Mutations in a minibinder against para-aminobenzoate synthase glutamine amidotransferase component II

Target sequence: MKKILFIDNYDSFSYTIIYYLKELSFECKVIKNDGFKKAKELEKFDFTHLIISPGPHSPKESKLSLKAIKYFKKNKKILGICLGHQCIAEIFGGRVSKMQNPMHGKISKLYFKKDPIFKGIKKEIEICLYHSLHISSMPEKCKILAHNSENIIMAIKHKKYPIYGLQFHPEAVLTQKGKKILKNFMKL

Starting binder: MTEKEKEKRKEAVRIARKVIRFFFEEGVLENEEQEEESVKHLAIHHGGSEEEMRRLIKEVREEL

Every structure and effect described here was computed, and none was measured in a laboratory.

1. The I15F and H41V mutations together were predicted to compromise affinity for the target severely. In the binder's second helix, His41 had hydrogen-bonded to the target's Ser12. Valine still touched Ser12 and neighbouring Phe13 but could not make that bond. In the first helix, Phe15 left the target's Val173, where Ile15 had rested, for Tyr19 and Tyr20. Binder Val19 also lost target Thr16, and binder His45 lost its backbone hydrogen bond to target Leu174. Either mutation could have caused this wider disturbance, and neither was kept.

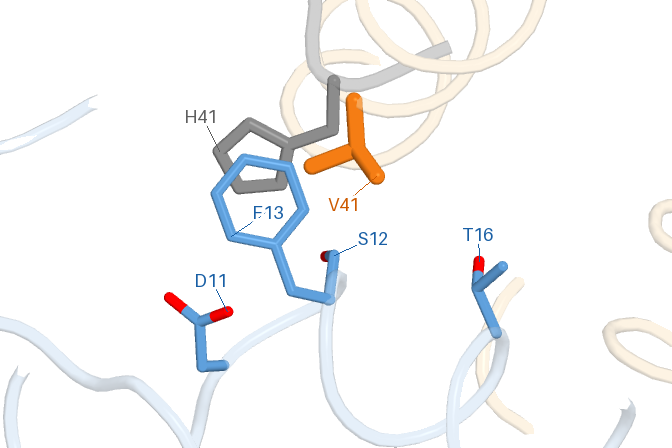
H41V beside the target's Ser12, Phe13 and Thr16, with the old side chain in gray, the new one in orange and target residues in blue. Here and below, any dashes link polar atoms that lie close in one sampled model; some don't hold up in repeat predictions, and the text doesn't count them.

2. Introducing A12Y and F23T was expected to lower binding sharply. Both lay in the binder's first helix. Tyr12 leaned on the target's Val173, which alanine had only grazed, while Thr23 hardly reached the target's Tyr15, against which Phe23 had rested. Losing that pairing of aromatic rings plausibly outweighed the new contact, though the mutations were not separated. The starting binder remained the best design so far.

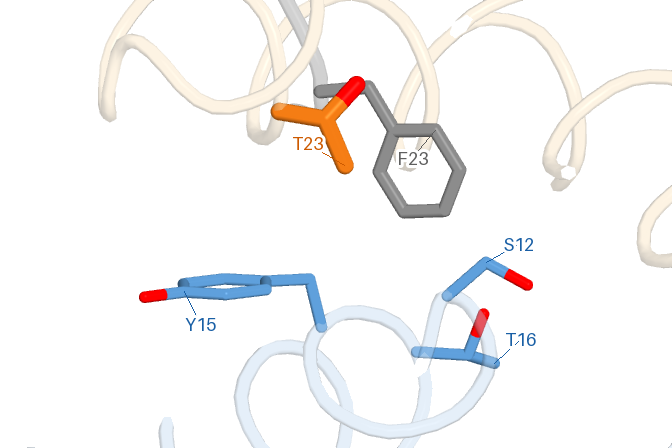
F23T with the target's Ser12, Tyr15 and Thr16.

3. Once I15F and H46W were in place, the binder was modelled to bind more loosely. Trp46, at the end of the second helix, touched the target's Val173 as histidine had, and binder Phe15 reached target Tyr19 and Tyr20 as well as Val173. However, binder Lys18 and Val19 lost target Tyr19 and Thr16, respectively. Both mutants carrying I15F gave up the Thr16 contact, suggesting that the larger ring shifted the first helix. The pair was dropped.

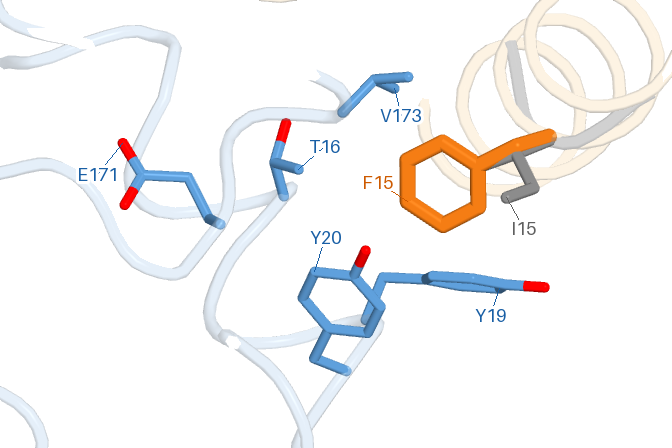
I15F among the target's Thr16, Tyr19, Tyr20 and Val173.

4. When the binder carried F22L and E37F, its predicted affinity fell steeply. Phe22 in the first helix had nestled among the target's Tyr15, Ile18, Tyr19 and Lys22, whereas Glu37 in the second had only brushed target Ser12. The mutant could not be placed reliably on the target, so its contacts were unknown. Leucine may have been too small to cover the patch beneath the ring, but E37F could also have contributed. Both were discarded.

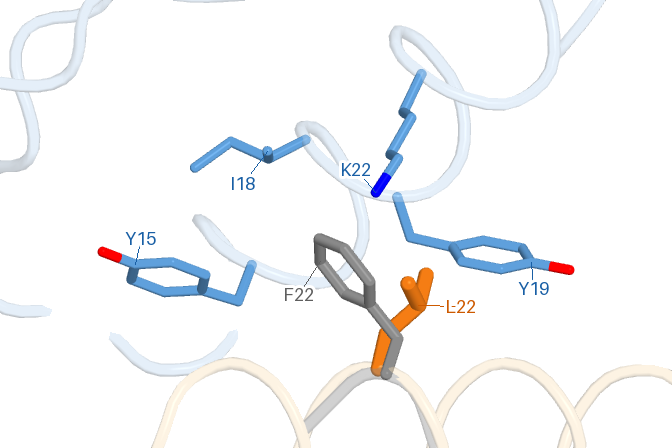
F22L, overlaid on the earlier design's pose, with the target's Tyr15, Ile18, Tyr19 and Lys22.

5. The E26W and V28L mutations greatly compromised computed affinity. Glu26, late in the binder's first helix, and Val28, in the following loop, had both lain against the target's Tyr15, and their larger replacements did too. The contacts did not explain the loss, and the mutant was set aside.

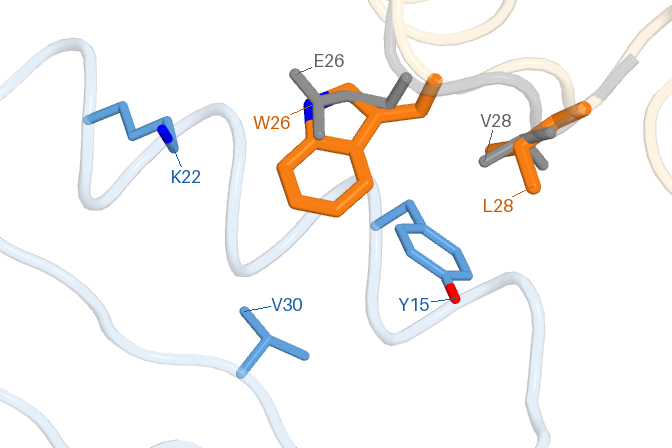
E26W and V28L near the target's Tyr15, Lys22 and Val30.

6. Introducing E11Y was predicted to leave binding about where it was. Glu11, in the binder's first helix, had made no lasting contact with the target, while tyrosine reached the target's Val173. Laying a ring against that hydrophobic side chain apparently added little, and the starting binder stayed the best design so far.

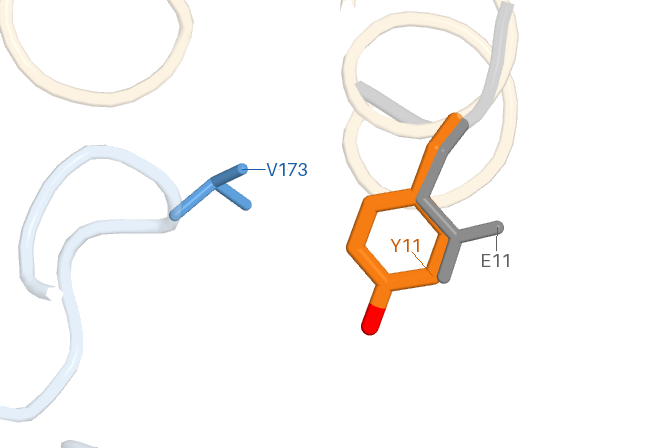
E11Y and the target's Val173.

7. With H46N in place, the binder was expected to bind the target more tightly. His46, at the end of the second helix, had pressed against the target's Val173, whereas the smaller asparagine only skimmed Val173 and Leu174. No substantial new contact explained the gain. A compact polar residue may have fitted more easily beside the backbone hydrogen bonds that binder His45 made to those same target residues. This mutant became the best design so far.

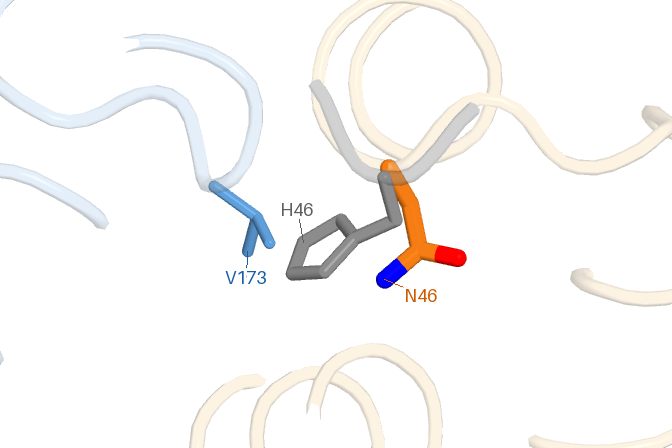
H46N next to the target's Val173.

8. When the binder also carried E26K and S38T, its predicted affinity rose. Lys26 stayed against the target's Tyr15, as glutamate had. In the second helix, Thr38 gave up the faint contact that serine had made with target Ser12. Lysine can lay its hydrocarbon chain and positive charge against an aromatic ring, and threonine might have altered the binder's own packing, but neither could be credited alone. Both were carried forward with H46N.

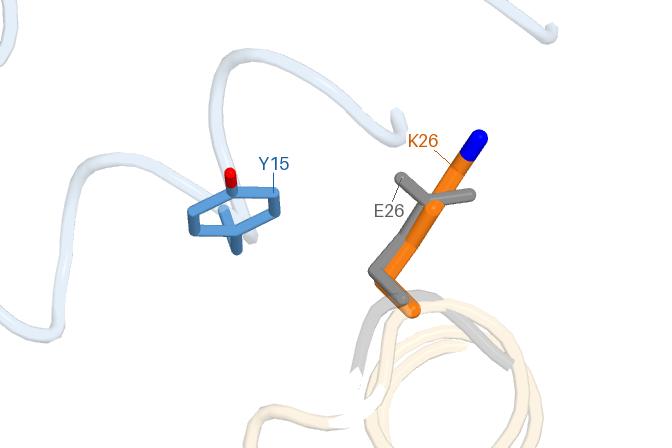
E26K beside the target's Tyr15.

9. The F22N and H41Y mutations were computed to weaken affinity drastically, and no dependable binding arrangement emerged. Binder Phe22 had covered the target's Ile18, Tyr19 and Lys22, a largely nonpolar surface that would be a poor match for asparagine. Binder His41 had hydrogen-bonded to target Ser12 and touched Phe13, and the longer tyrosine may not have preserved that geometry. Their separate effects were unknown, and neither was retained.

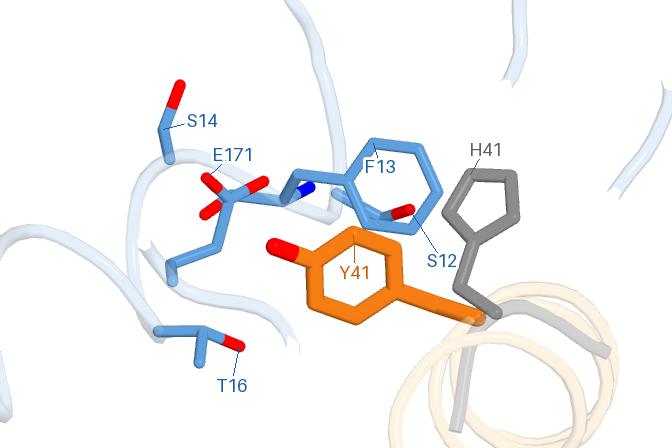
H41Y, overlaid on the earlier design's pose, with the target's Ser12, Phe13, Thr16 and Glu171.

10. Introducing K18W and I44Y was predicted to lower binding by a wide margin. In the best design so far, Lys18 of the first helix lay along the target's Tyr19, and Ile44 of the second met the target's Tyr130. Bulky aromatics may have crowded either site, but the mutant's position on the target was too uncertain to tell. The pair was rejected.

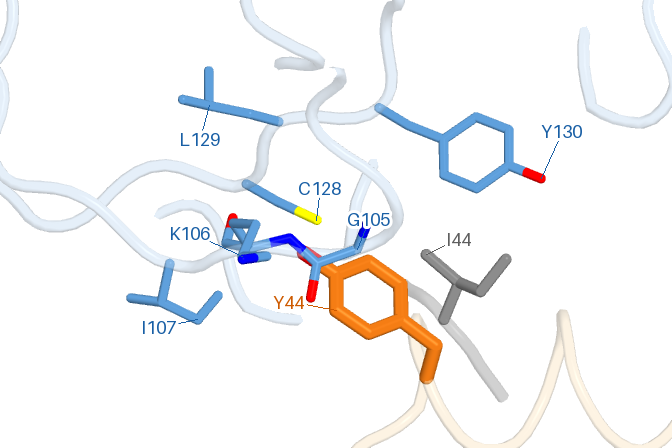
I44Y with the target's Gly105, Ile107, Cys128 and Tyr130.

11. Once F22V was made, the binder was modelled to bind far more loosely, and it no longer settled convincingly on the target. This single mutation isolated the importance of binder Phe22. Valine is hydrophobic, but probably too short to span the target's Ile18, Tyr19 and Lys22 as the ring had, and its branching near the backbone is less favorable in a helix. Phe22 stayed.

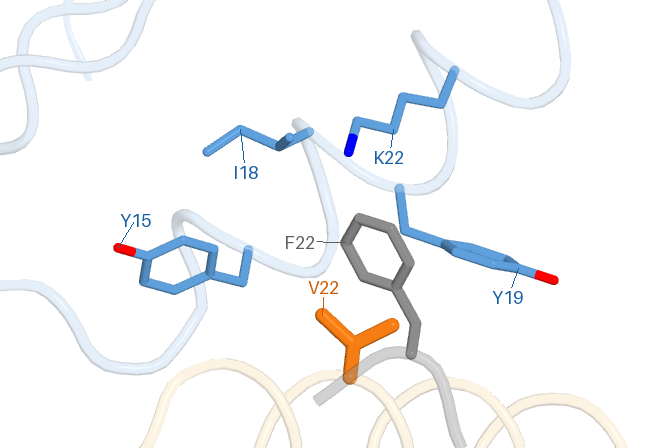
F22V facing the target's Tyr15, Ile18, Tyr19 and Lys22.

12. With the binder carrying K18G and G47R, its expected affinity fell sharply. Arg47, in the loop after the second helix, made fuller contact with the target's Leu174 than glycine had, but Gly18 all but lost target Tyr19. Binder Ile15 picked up target Tyr20 while binder Val19 lost target Thr16, resembling the shift seen with I15F. Glycine may have loosened the first helix as well as removing a side chain, although arginine could have shared the blame. Neither was kept.

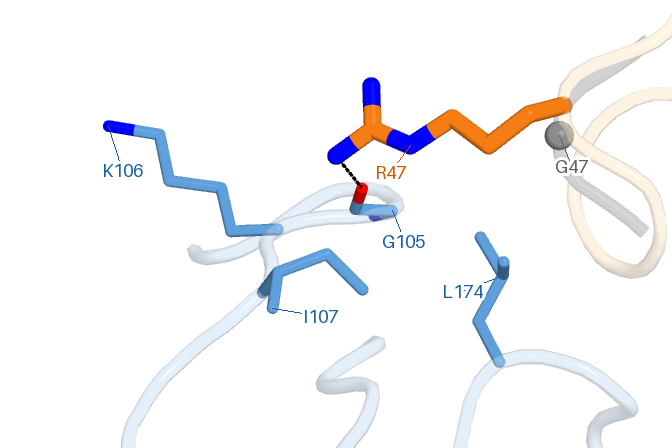
G47R near the target's Gly105, Lys106, Ile107 and Leu174.

13. The F22Y and F23T mutations heavily compromised predicted affinity. Binder Tyr22 held on to the target's Ile18, Tyr19 and Lys22 and also touched Tyr15, while binder Ile15 gained target Tyr20. Thr23, however, lost the contacts that Phe23 had made with target Tyr15 and Thr16. With the contacts at position 22 preserved, the missing ring at 23 seemed the likelier cause, though a cost from tyrosine's hydroxyl could not be excluded. The best design so far was unchanged.

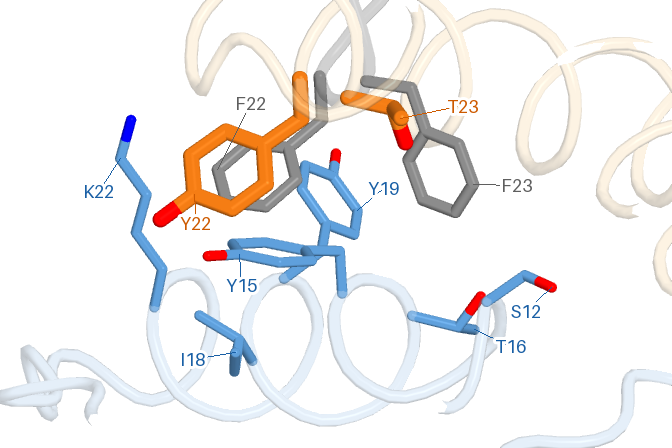
F22Y and F23T with the target's Tyr15, Thr16, Ile18, Tyr19 and Lys22.

14. Introducing E11Y and H45F was predicted to raise binding. His45, in the binder's second helix, had sat among the target's Phe13, His169, Glu171 and Ala172. Phenylalanine kept those neighbours and reached target Cys128 and Tyr130 too. The hydrogen bonds to target Val173 and Leu174, made through the backbone, survived, and binder Asn46 now rested on Val173. Tyr11 made no lasting target contact and had been neutral alone in the starting binder, so the gain probably came from a larger, less polar ring filling this partly aromatic pocket. Both mutations joined the best design so far.

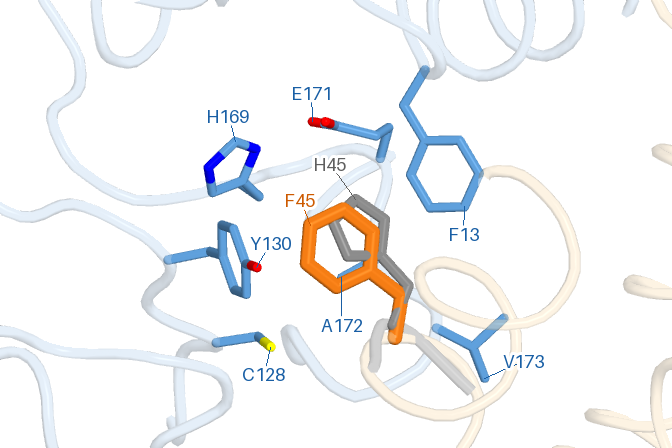
H45F among the target's Phe13, Cys128, Tyr130, His169, Glu171 and Ala172.

15. Once it had F23N, the binder was expected to bind more loosely. Phe23 had rested on the target's Tyr15, which the small, polar asparagine scarcely reached. This mutation stood alone, so it supported what the F23T mutants had suggested: the contact between the two rings mattered. Phe23 was retained.

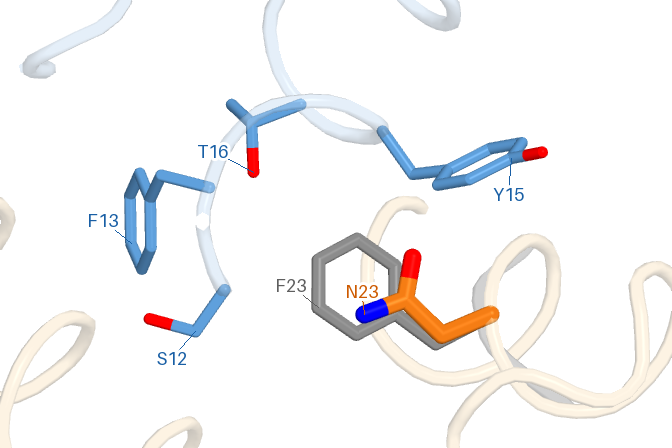
F23N beside the target's Ser12, Phe13, Tyr15 and Thr16.

16. When the binder carried K4E and F24Y, its computed affinity held roughly steady. Neither of these first-helix positions engaged the target consistently before or after, which probably explained why a reversed charge and an added hydroxyl made so little difference. They were not carried forward.

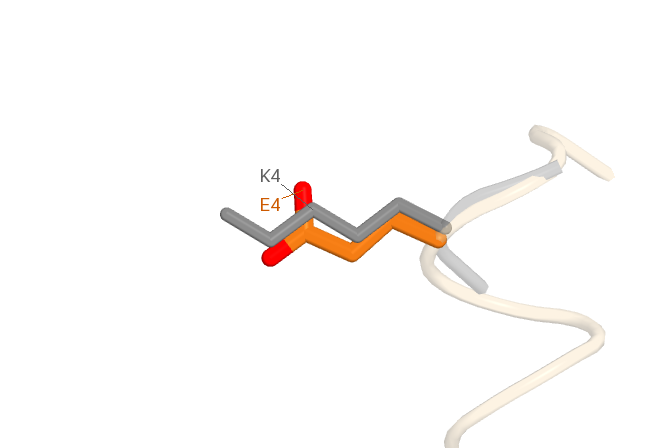
K4E on the binder, with no target residue near enough to be drawn.

17. The F23I and L42M mutations were predicted to compromise affinity. Binder Ile23 only grazed the target's Tyr15, suggesting that a hydrophobic side chain without the ring's reach was insufficient. In the second helix, Met42 largely lost the contact that leucine had made with target Phe13, and binder Phe45 lost target Glu171. Contacts thinned along both helices, so either mutation could have been responsible, and both were dropped.

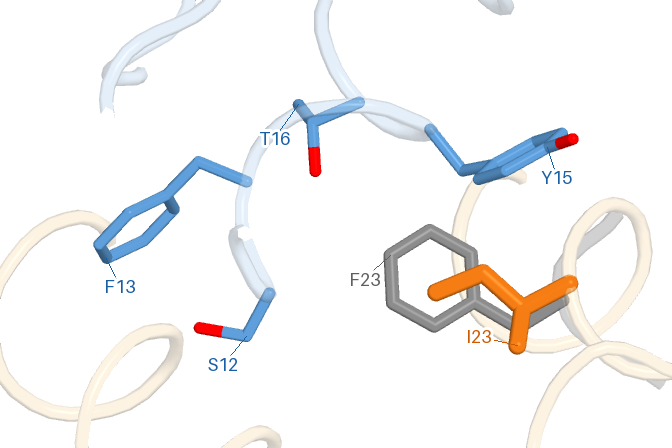
F23I with the target's Ser12, Phe13, Tyr15 and Thr16.

The best design overall was mutant 14, carrying E11Y, E26K, S38T, H45F and H46N. It was predicted to bind far better than the starting binder, and its interface was modelled with confidence.

Final binder: MTEKEKEKRKYAVRIARKVIRFFFEKGVLENEEQEEETVKHLAIFNGGSEEEMRRLIKEVREEL

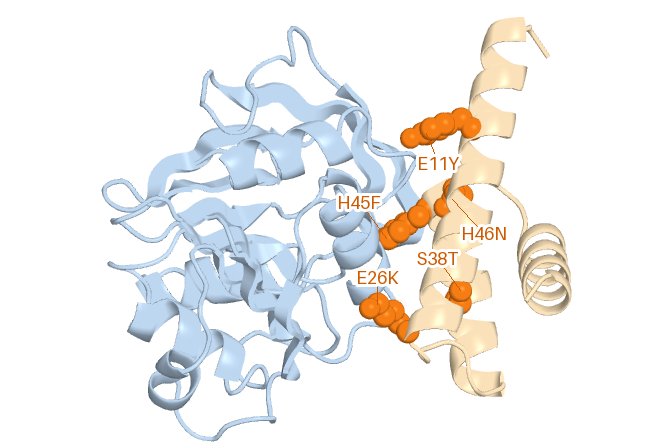
The whole final complex, with the target in pale blue, the binder in pale orange and the side chains that differ from the start as orange spheres.

On the binder's first helix, the predictions favored phenylalanine at both 22 and 23, set against the target helix bearing Tyr15, Ile18, Tyr19 and Lys22. Replacing either ring alone with a smaller side chain lowered predicted affinity. Around them, binder Lys26 and Val28 met target Tyr15, binder Lys18 and Val19 met target Tyr19, and binder Ile15 met target Val173. Loss of the contact between binder Val19 and target Thr16 recurred in poorer mutants.

On the second helix, the predictions favored a hydrophobic ring at 45, in the pocket lined by the target's Phe13, Cys128, Tyr130 and His169, with its backbone bonded to target Val173 and Leu174. They also favored a small polar residue at 46. The best design kept His41 as a hydrogen-bond partner for target Ser12, and the aliphatic Leu42 and Ile44 against target Phe13 and Tyr130, respectively.

The predictions disfavored mutants with new aromatic bulk at binder positions 15, 18, 26 or 44, or with glycine at 18, although each was tried only alongside another mutation. Added contact with the target's Val173 or Leu174 did not make up for losses on its tyrosine-bearing helix.